# Reading the interface of a minibinder against an LppP/LprE lipoprotein

The starting design is a 64-residue minibinder, modelled against the LppP/LprE lipoprotein from Microbacterium. It rests two strands and a helix on a surface made mostly of target loops.

Target sequence: MPAPVQSSESPAPATGDVAALSQAQAWLDAANLPPGAVRTDTSSGSFTSYTGWPCGPYEELEGYWVIPDTTVVDAANWLIENPTADLVTTNYGPASEEWGPVDSATVGYIPAPDAQEGIVYTLAKKHGDVAVRAEVAAQTDTATCLPLPDGGMYGAPGQG

Starting binder: GEVTIIEMKMKGIPVRVEIETIEEDVFLVVIRDLETGKSYGFLARRSEIVEKLIRFHERYILNR

The two are predicted to dock like this:
Amino acid sequence: MPAPVQSSESPAPATGDVAALSQAQAWLDAANLPPGAVRTDTSSGSFTSYTGWPCGPYEELEGYWVIPDTTVVDAANWLIENPTADLVTTNYGPASEEWGPVDSATVGYIPAPDAQEGIVYTLAKKHGDVAVRAEVAAQTDTATCLPLPDGGMYGAPGQG
Amino acid sequence: GEVTIIEMKMKGIPVRVEIETIEEDVFLVVIRDLETGKSYGFLARRSEIVEKLIRFHERYILNR
């Protein structure tokens, strides 16, 4: 007779660290949008790129808005000039239309230099408005990064 | 997962690009500057690999 198969408890879903989820929610709640921005429920397919978070486990949240009557450059510069919480921007400088119209942009904020967590805003032109997605990731205390060759480093969030 | 390796010159700099499948539509892309030996990595969906690779090379390898 075969040995009895252990009657396993139904797995409780392995959710991330409660502290990580609380942190992700705190950063999303602190998302600092231009006046007039309207929170939406849609996870619009207007966004063609996604932040990749190479260090986990992490808890991830997303938020969406529409900013009426603005441009991608103006919205990006507002976000650059108005930090989320006490985070540090990953952008080098202001957005510009010097090289032509800008239809999309990203603005990243991280809690410390070289961090692979935080919040990334993606902005997409939507006729006379701007659609915004915030991607938030907060690492658990056991987070590790996918290995890179010796001397390798990951780019800052929002840099892709 | 599956690994693809490409060696090429990008704007005169020899590089090695390694693309590893992590999930169905998630790839770890590593670009190595073969003159310095330094490597830079990012995650990408298939549709954005080329765009991100160009931006990473410009930002981190070309020193522009």

Every structure and outcome here is computed rather than measured, and shifts in binding reflect how a predictive model rates each variant's interface.

On binder strand 4, Ser39 and Gly41 form backbone hydrogen bonds with target Met153, and Gly41 also bonds to target Gly155. Binder Leu28, Val30 and Leu43 cover nearby nonpolar residues. From the binder's helix, Glu48 and Lys52 reach the backbone of target Tyr50, while Arg55, Arg59 and Tyr60 engage the target's final stretch, ending at Gly160.

Each mutant is built on and compared with the reference, the best design so far.

## 1. R59K

Q: What happens with R59K, which exchanges one positive side chain for another on the helix?

A: Predicted binding is about the same, so the start remains the reference. Lysine keeps the hydrogen bond to target Gln159 but gives up arginine's contact with target Tyr92. Elsewhere, binder Arg32 meets target Asp150 and binder Glu48 settles against target Tyr50, perhaps offsetting the loss.

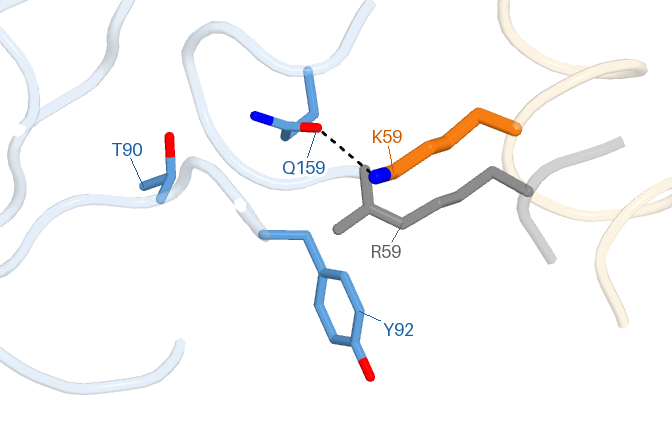
R59K beside target Tyr92 and Gln159, with the old side chain gray, the new one orange and target residues blue. The close-ups each come from a single predicted structure, whose polar contacts are dashed; some don't hold up in repeat predictions, and the text doesn't count them.

## 2. S39L+F42W+R59N

Q: How does S39L+F42W+R59N fare, enlarging two strand 4 residues and shortening one on the helix?

A: It ranks worse and is set aside. In the reference, Ser39 pairs with target Met153, Phe42 grazes target Tyr154, and Arg59 bonds to target Gln159. The mutant cannot be placed reliably, so its contacts are unknown and no single change can be blamed.

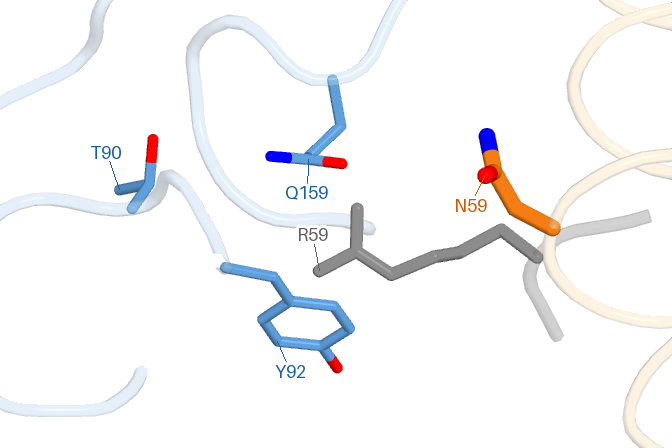
R59N near target Tyr92 and Gln159, with the mutant laid onto the earlier design's pose.

## 3. R32D+K52I+R59M

Q: What if R32D+K52I+R59M reverses a charge on strand 3 and removes two from the helix?

A: This is predicted to impair binding, and the reference stands. Binder Arg32 only brushes target Pro149, but Lys52 and Arg59 donate side-chain hydrogen bonds that isoleucine and methionine cannot. That loss is a plausible cause, although the mutant's position on the target is uncertain.

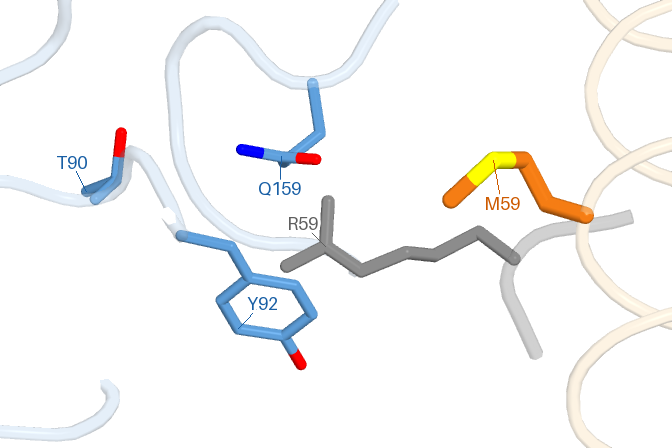
R59M near target Tyr92 and Gln159, with the mutant superimposed on the earlier design's pose.

## 4. E51R

Q: What does E51R do by turning a helix residue from negative to positive?

A: It is predicted to improve binding and becomes the reference. The glutamate has no consistent partner, whereas arginine hydrogen-bonds to the backbone of target Gly160. A long, positive donor probably suits the oxygen atoms at this end of the modelled chain.

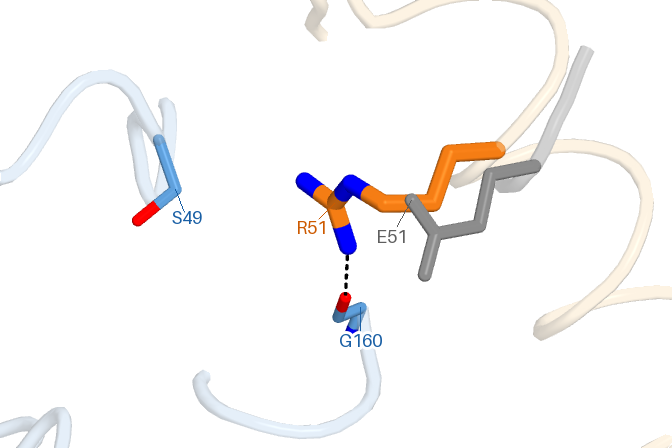
E51R with target Ser49 and Gly160.

## 5. S39L+L43Q+R45N

Q: Where does S39L+L43Q+R45N rank, altering strand 4 and the following loop?

A: It ranks far worse and is dropped. Binder Leu43 nestles among target Gly52, Trp53, Pro54 and Leu146, while binder Arg45 bonds to target Thr48's backbone and leans on target Tyr50. Polar glutamine may suit that greasy patch poorly, and asparagine lacks arginine's reach. With three changes and no dependable placement, these remain inferences.

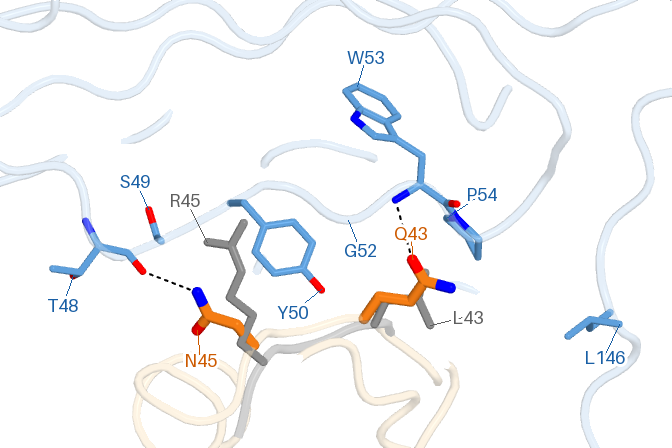
L43Q+R45N among target Thr48, Tyr50, Trp53, Pro54 and Leu146.

## 6. K11R+S39A+Y40W

Q: And K11R+S39A+Y40W, with one change in a loop and two on strand 4?

A: This is a better predicted binder, and all three changes carry forward. The contacts do not explain why. Binder residue 11 still has no steady partner, Ala39 keeps the backbone bond to target Met153, and Trp40 skims that methionine as tyrosine does. Binder Leu43 even loses contact with target Trp53.

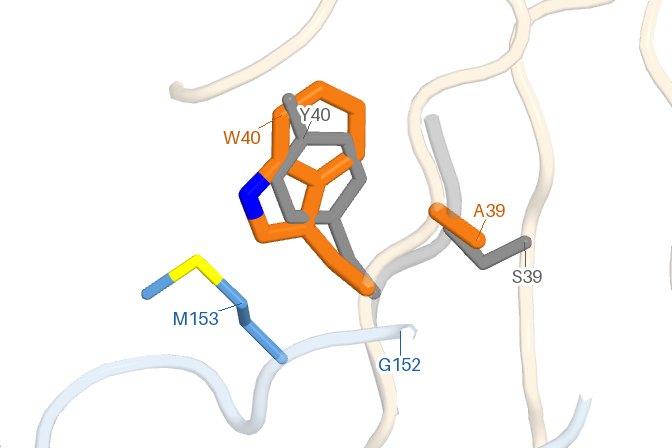
S39A+Y40W beside target Gly152 and Met153.

## 7. K52G

Q: What follows when K52G removes a side chain from the helix?

A: The mutant is a far poorer predicted binder, so lysine stays. Binder Lys52 bonds to the backbone of target Tyr50 and Thr51 and lies against target Gly160, bridging separate loops. Glycine cannot span that gap and may also loosen the helix. No trustworthy bound arrangement emerges.

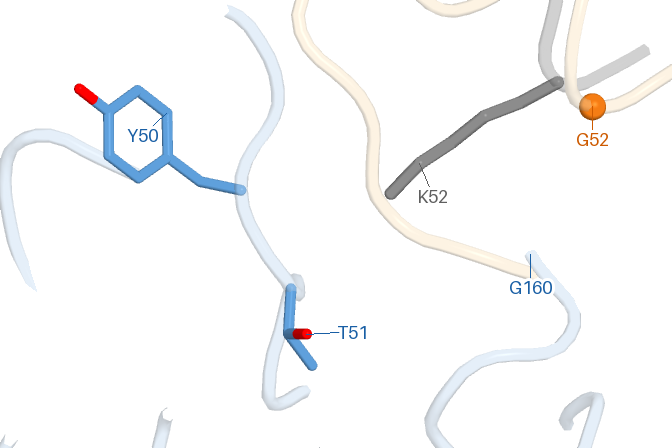
K52G with target Tyr50, Thr51 and Gly160.

## 8. I22V+E48Y+R59N

Q: How does I22V+E48Y+R59N compare, combining a strand 2 change with two on the helix?

A: It ranks far worse and is not kept. Binder Val22 loses isoleucine's contact with target Leu146. Binder Tyr48 still touches target Ser49 but lacks glutamate's bond to target Tyr50. Binder Asn59 stays against target Tyr92 without hydrogen-bonding to it, and bonds to target Gln159's backbone. Binder Arg51 also releases target Gly160, so several losses may contribute.

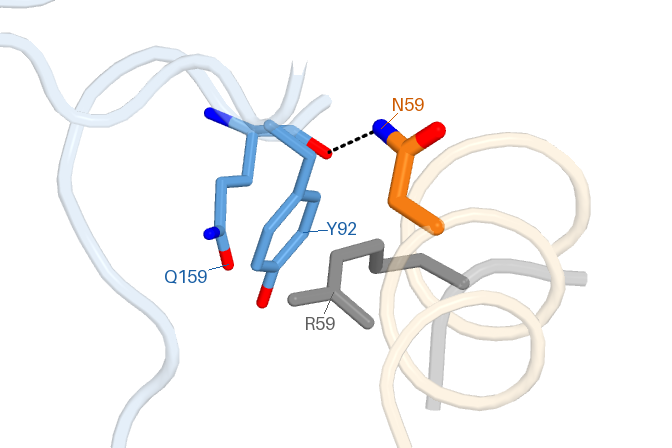
R59N with target Tyr92 and Gln159.

## 9. R51E

Q: What if R51E returns the original glutamate to the helix in this newer background?

A: The reversal is predicted to impair binding, and arginine is retained. The bond to target Gly160 disappears, although binder Leu43 regains target Trp53. This agrees with mutant 4: arginine outranks glutamate here in both backgrounds.

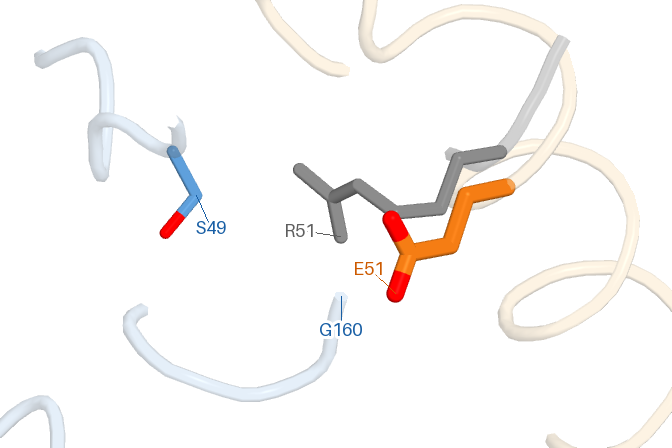
R51E with target Ser49 and Gly160.

## 10. K52L

Q: How does K52L do, placing a nonpolar residue in the helix?

A: It is a far poorer predicted binder, and the reference holds. Leucine still touches target Gly160 but cannot bond to the backbone of target Tyr50 and Thr51. The neighbors shift too: binder Phe42 and Arg59 gain contacts, while binder Arg51, Arg55 and Phe56 lose some. Since leucine favors helices and still fares badly, lysine's charged tip is probably what both it and glycine lack.

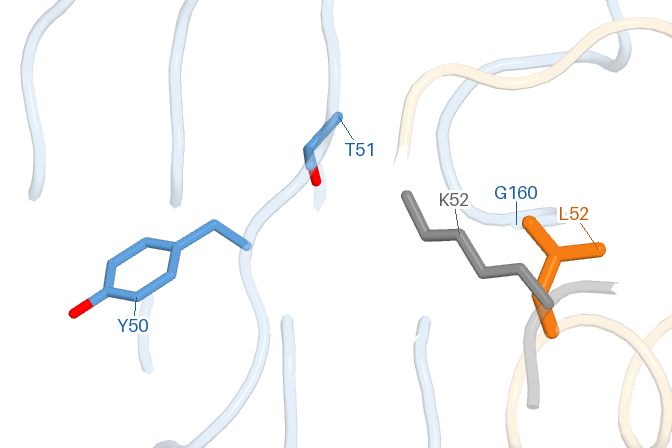
K52L with target Tyr50, Thr51 and Gly160.

## 11. W40Y

Q: What comes of W40Y, restoring tyrosine on strand 4?

A: The ranking is essentially unchanged, and tryptophan stays. Either ring makes only glancing contact with target Met153, and binder Leu43 recovers target Trp53. Mutant 6's gain therefore probably owes more to K11R or S39A, which are not tested separately.

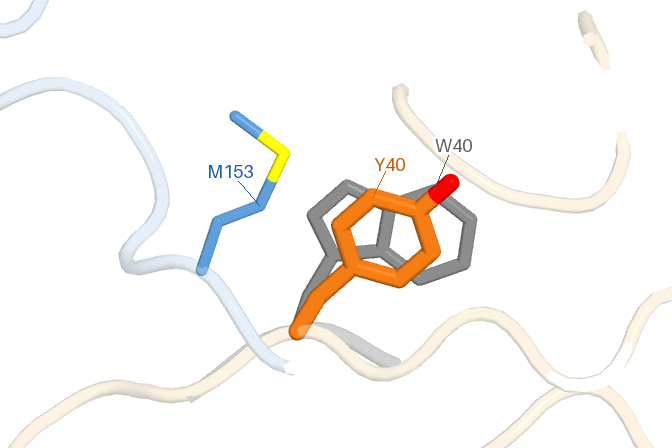
W40Y beside target Met153.

## 12. F56I

Q: What is the effect of F56I, trading a ring on the helix for a branched side chain?

A: It ranks better and becomes the reference. Phenylalanine touches target Gly155 and Gly160, while isoleucine keeps only the latter. Lost contact does not itself explain a gain, but the smaller residue may let the target's tail settle more comfortably.

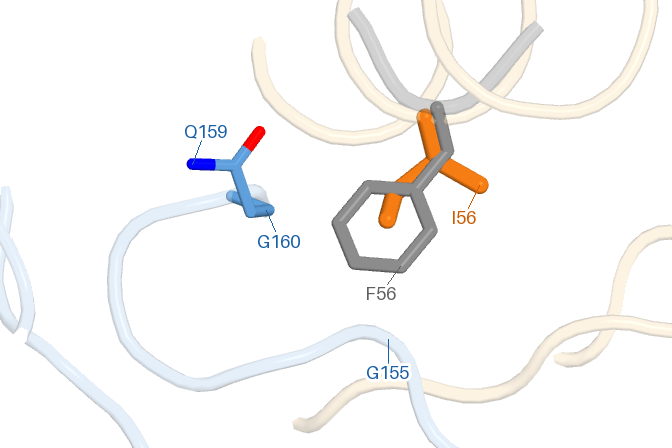
F56I with target Gly155, Gln159 and Gly160.

## 13. Y60S

Q: What about Y60S, which keeps a hydroxyl on the helix but removes the ring?

A: It is predicted to impair binding severely and is discarded. Binder Tyr60 lies against target Gly155 and hydrogen-bonds to the backbone of target Ala156. Serine makes no lasting contact, presumably because its hydroxyl cannot reach.

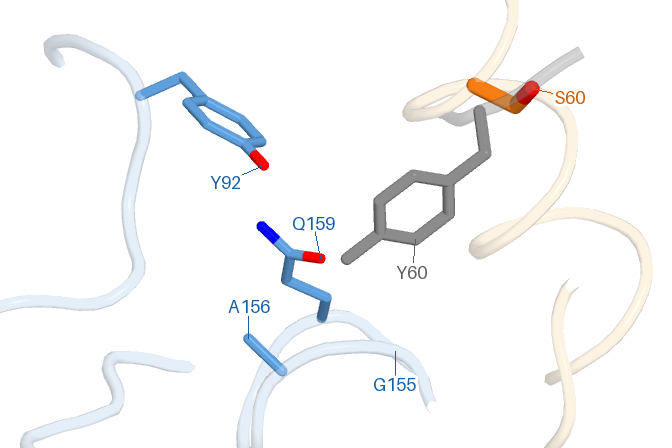
Y60S with target Tyr92, Gly155, Ala156 and Gln159.

## 14. I22Y

Q: How does I22Y rank, with an aromatic residue on strand 2?

A: It ranks worse, so isoleucine remains. In this reference, binder Ile22 has no stable target contact, whereas tyrosine reaches target Leu146. The contacts leave the decline unexplained, and show that touching more of the target need not help.

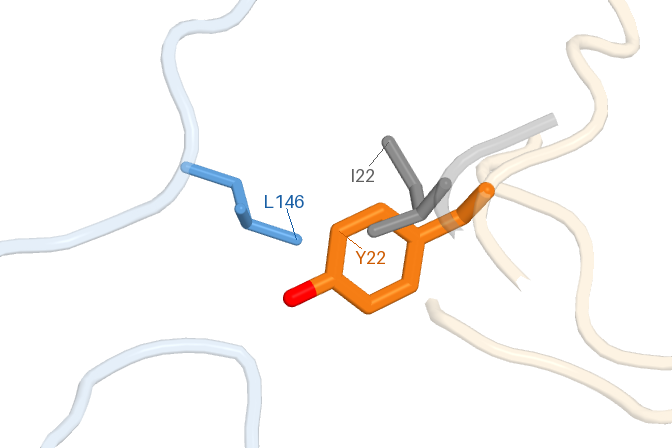
I22Y beside target Leu146.

## 15. Y60V

Q: What happens when Y60V puts a compact nonpolar residue on the helix?

A: The result is a far poorer predicted binder, and tyrosine is kept. Valine loses the contacts with target Gly155 and Ala156, and binder Arg59 no longer rests on target Tyr92. Together with serine, this suggests that the position needs tyrosine's length, ring or distant hydroxyl.

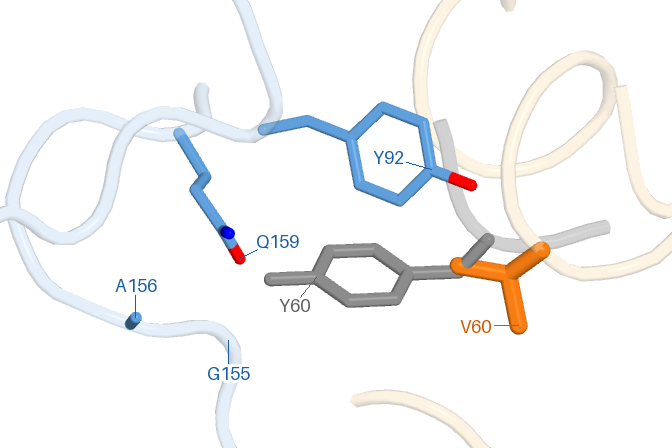
Y60V with target Tyr92, Gly155, Ala156 and Gln159.

## 16. G41S

Q: What does G41S do by adding a small side chain to strand 4?

A: It ranks far worse, leaving the reference in place. Binder Gly41 pairs its backbone with target Met153 and Gly155. Serine has the same backbone groups, so crowding by its side chain is a likely cause, though the mutant's placement is too uncertain to confirm it.

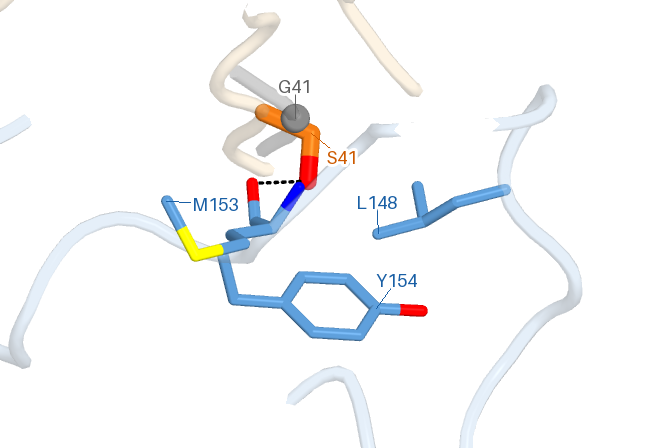
G41S with target Leu148, Met153 and Tyr154.

## The resulting design and what the target favors

The best design overall is mutant 12, carrying K11R+S39A+Y40W+E51R+F56I. It ranks far better than the start, and its interface is predicted with confidence.

Final binder: GEVTIIEMKMRGIPVRVEIETIEEDVFLVVIRDLETGKAWGFLARRSEIVRKLIRIHERYILNR

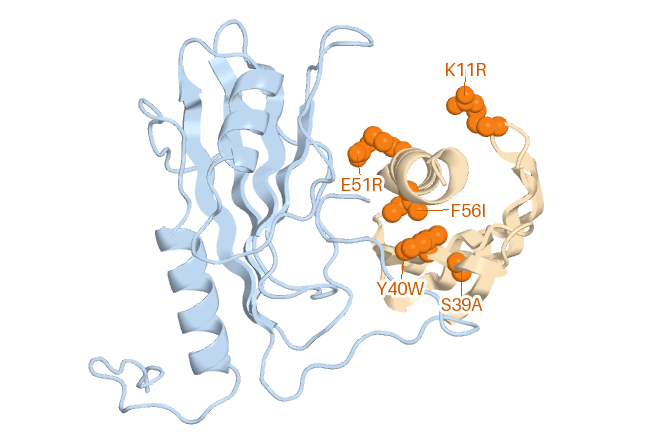
The whole final complex, with the target pale blue, the binder pale orange and side chains that differ from the start as orange spheres.

Along the binder's strands, the predictions favor close backbone pairing with target Met153 and Gly155, using glycine at 41 and alanine at 39, although alanine's own benefit is not isolated. Either tyrosine or tryptophan serves at 40. Nonpolar side chains flank this pairing: Leu28 meets target Leu148 and Tyr154, Val30 meets target Pro149, and Leu43 meets target Pro54 and Leu146. Binder Arg32 adds a salt bridge to target Asp150.

On the binder's helix, they favor long hydrogen-bond donors that reach exposed target backbone, most clearly Lys52 and Tyr60. Binder Arg55 fits this pattern, bonding to target Thr106 and the backbone of target Gly158 and Gly160. Arginine outranks glutamate at 51, although its bond to target Gly160 is not among the final design's steady contacts. Isoleucine is preferred to phenylalanine at 56, and 59 accepts arginine or lysine.

The predictions argue against adding a side chain at binder position 41, removing the charged tip at 52, shortening 60 or placing tyrosine at 22. A polar residue at 43 and an uncharged one at 59 also look unfavorable, though that evidence comes only from combined changes.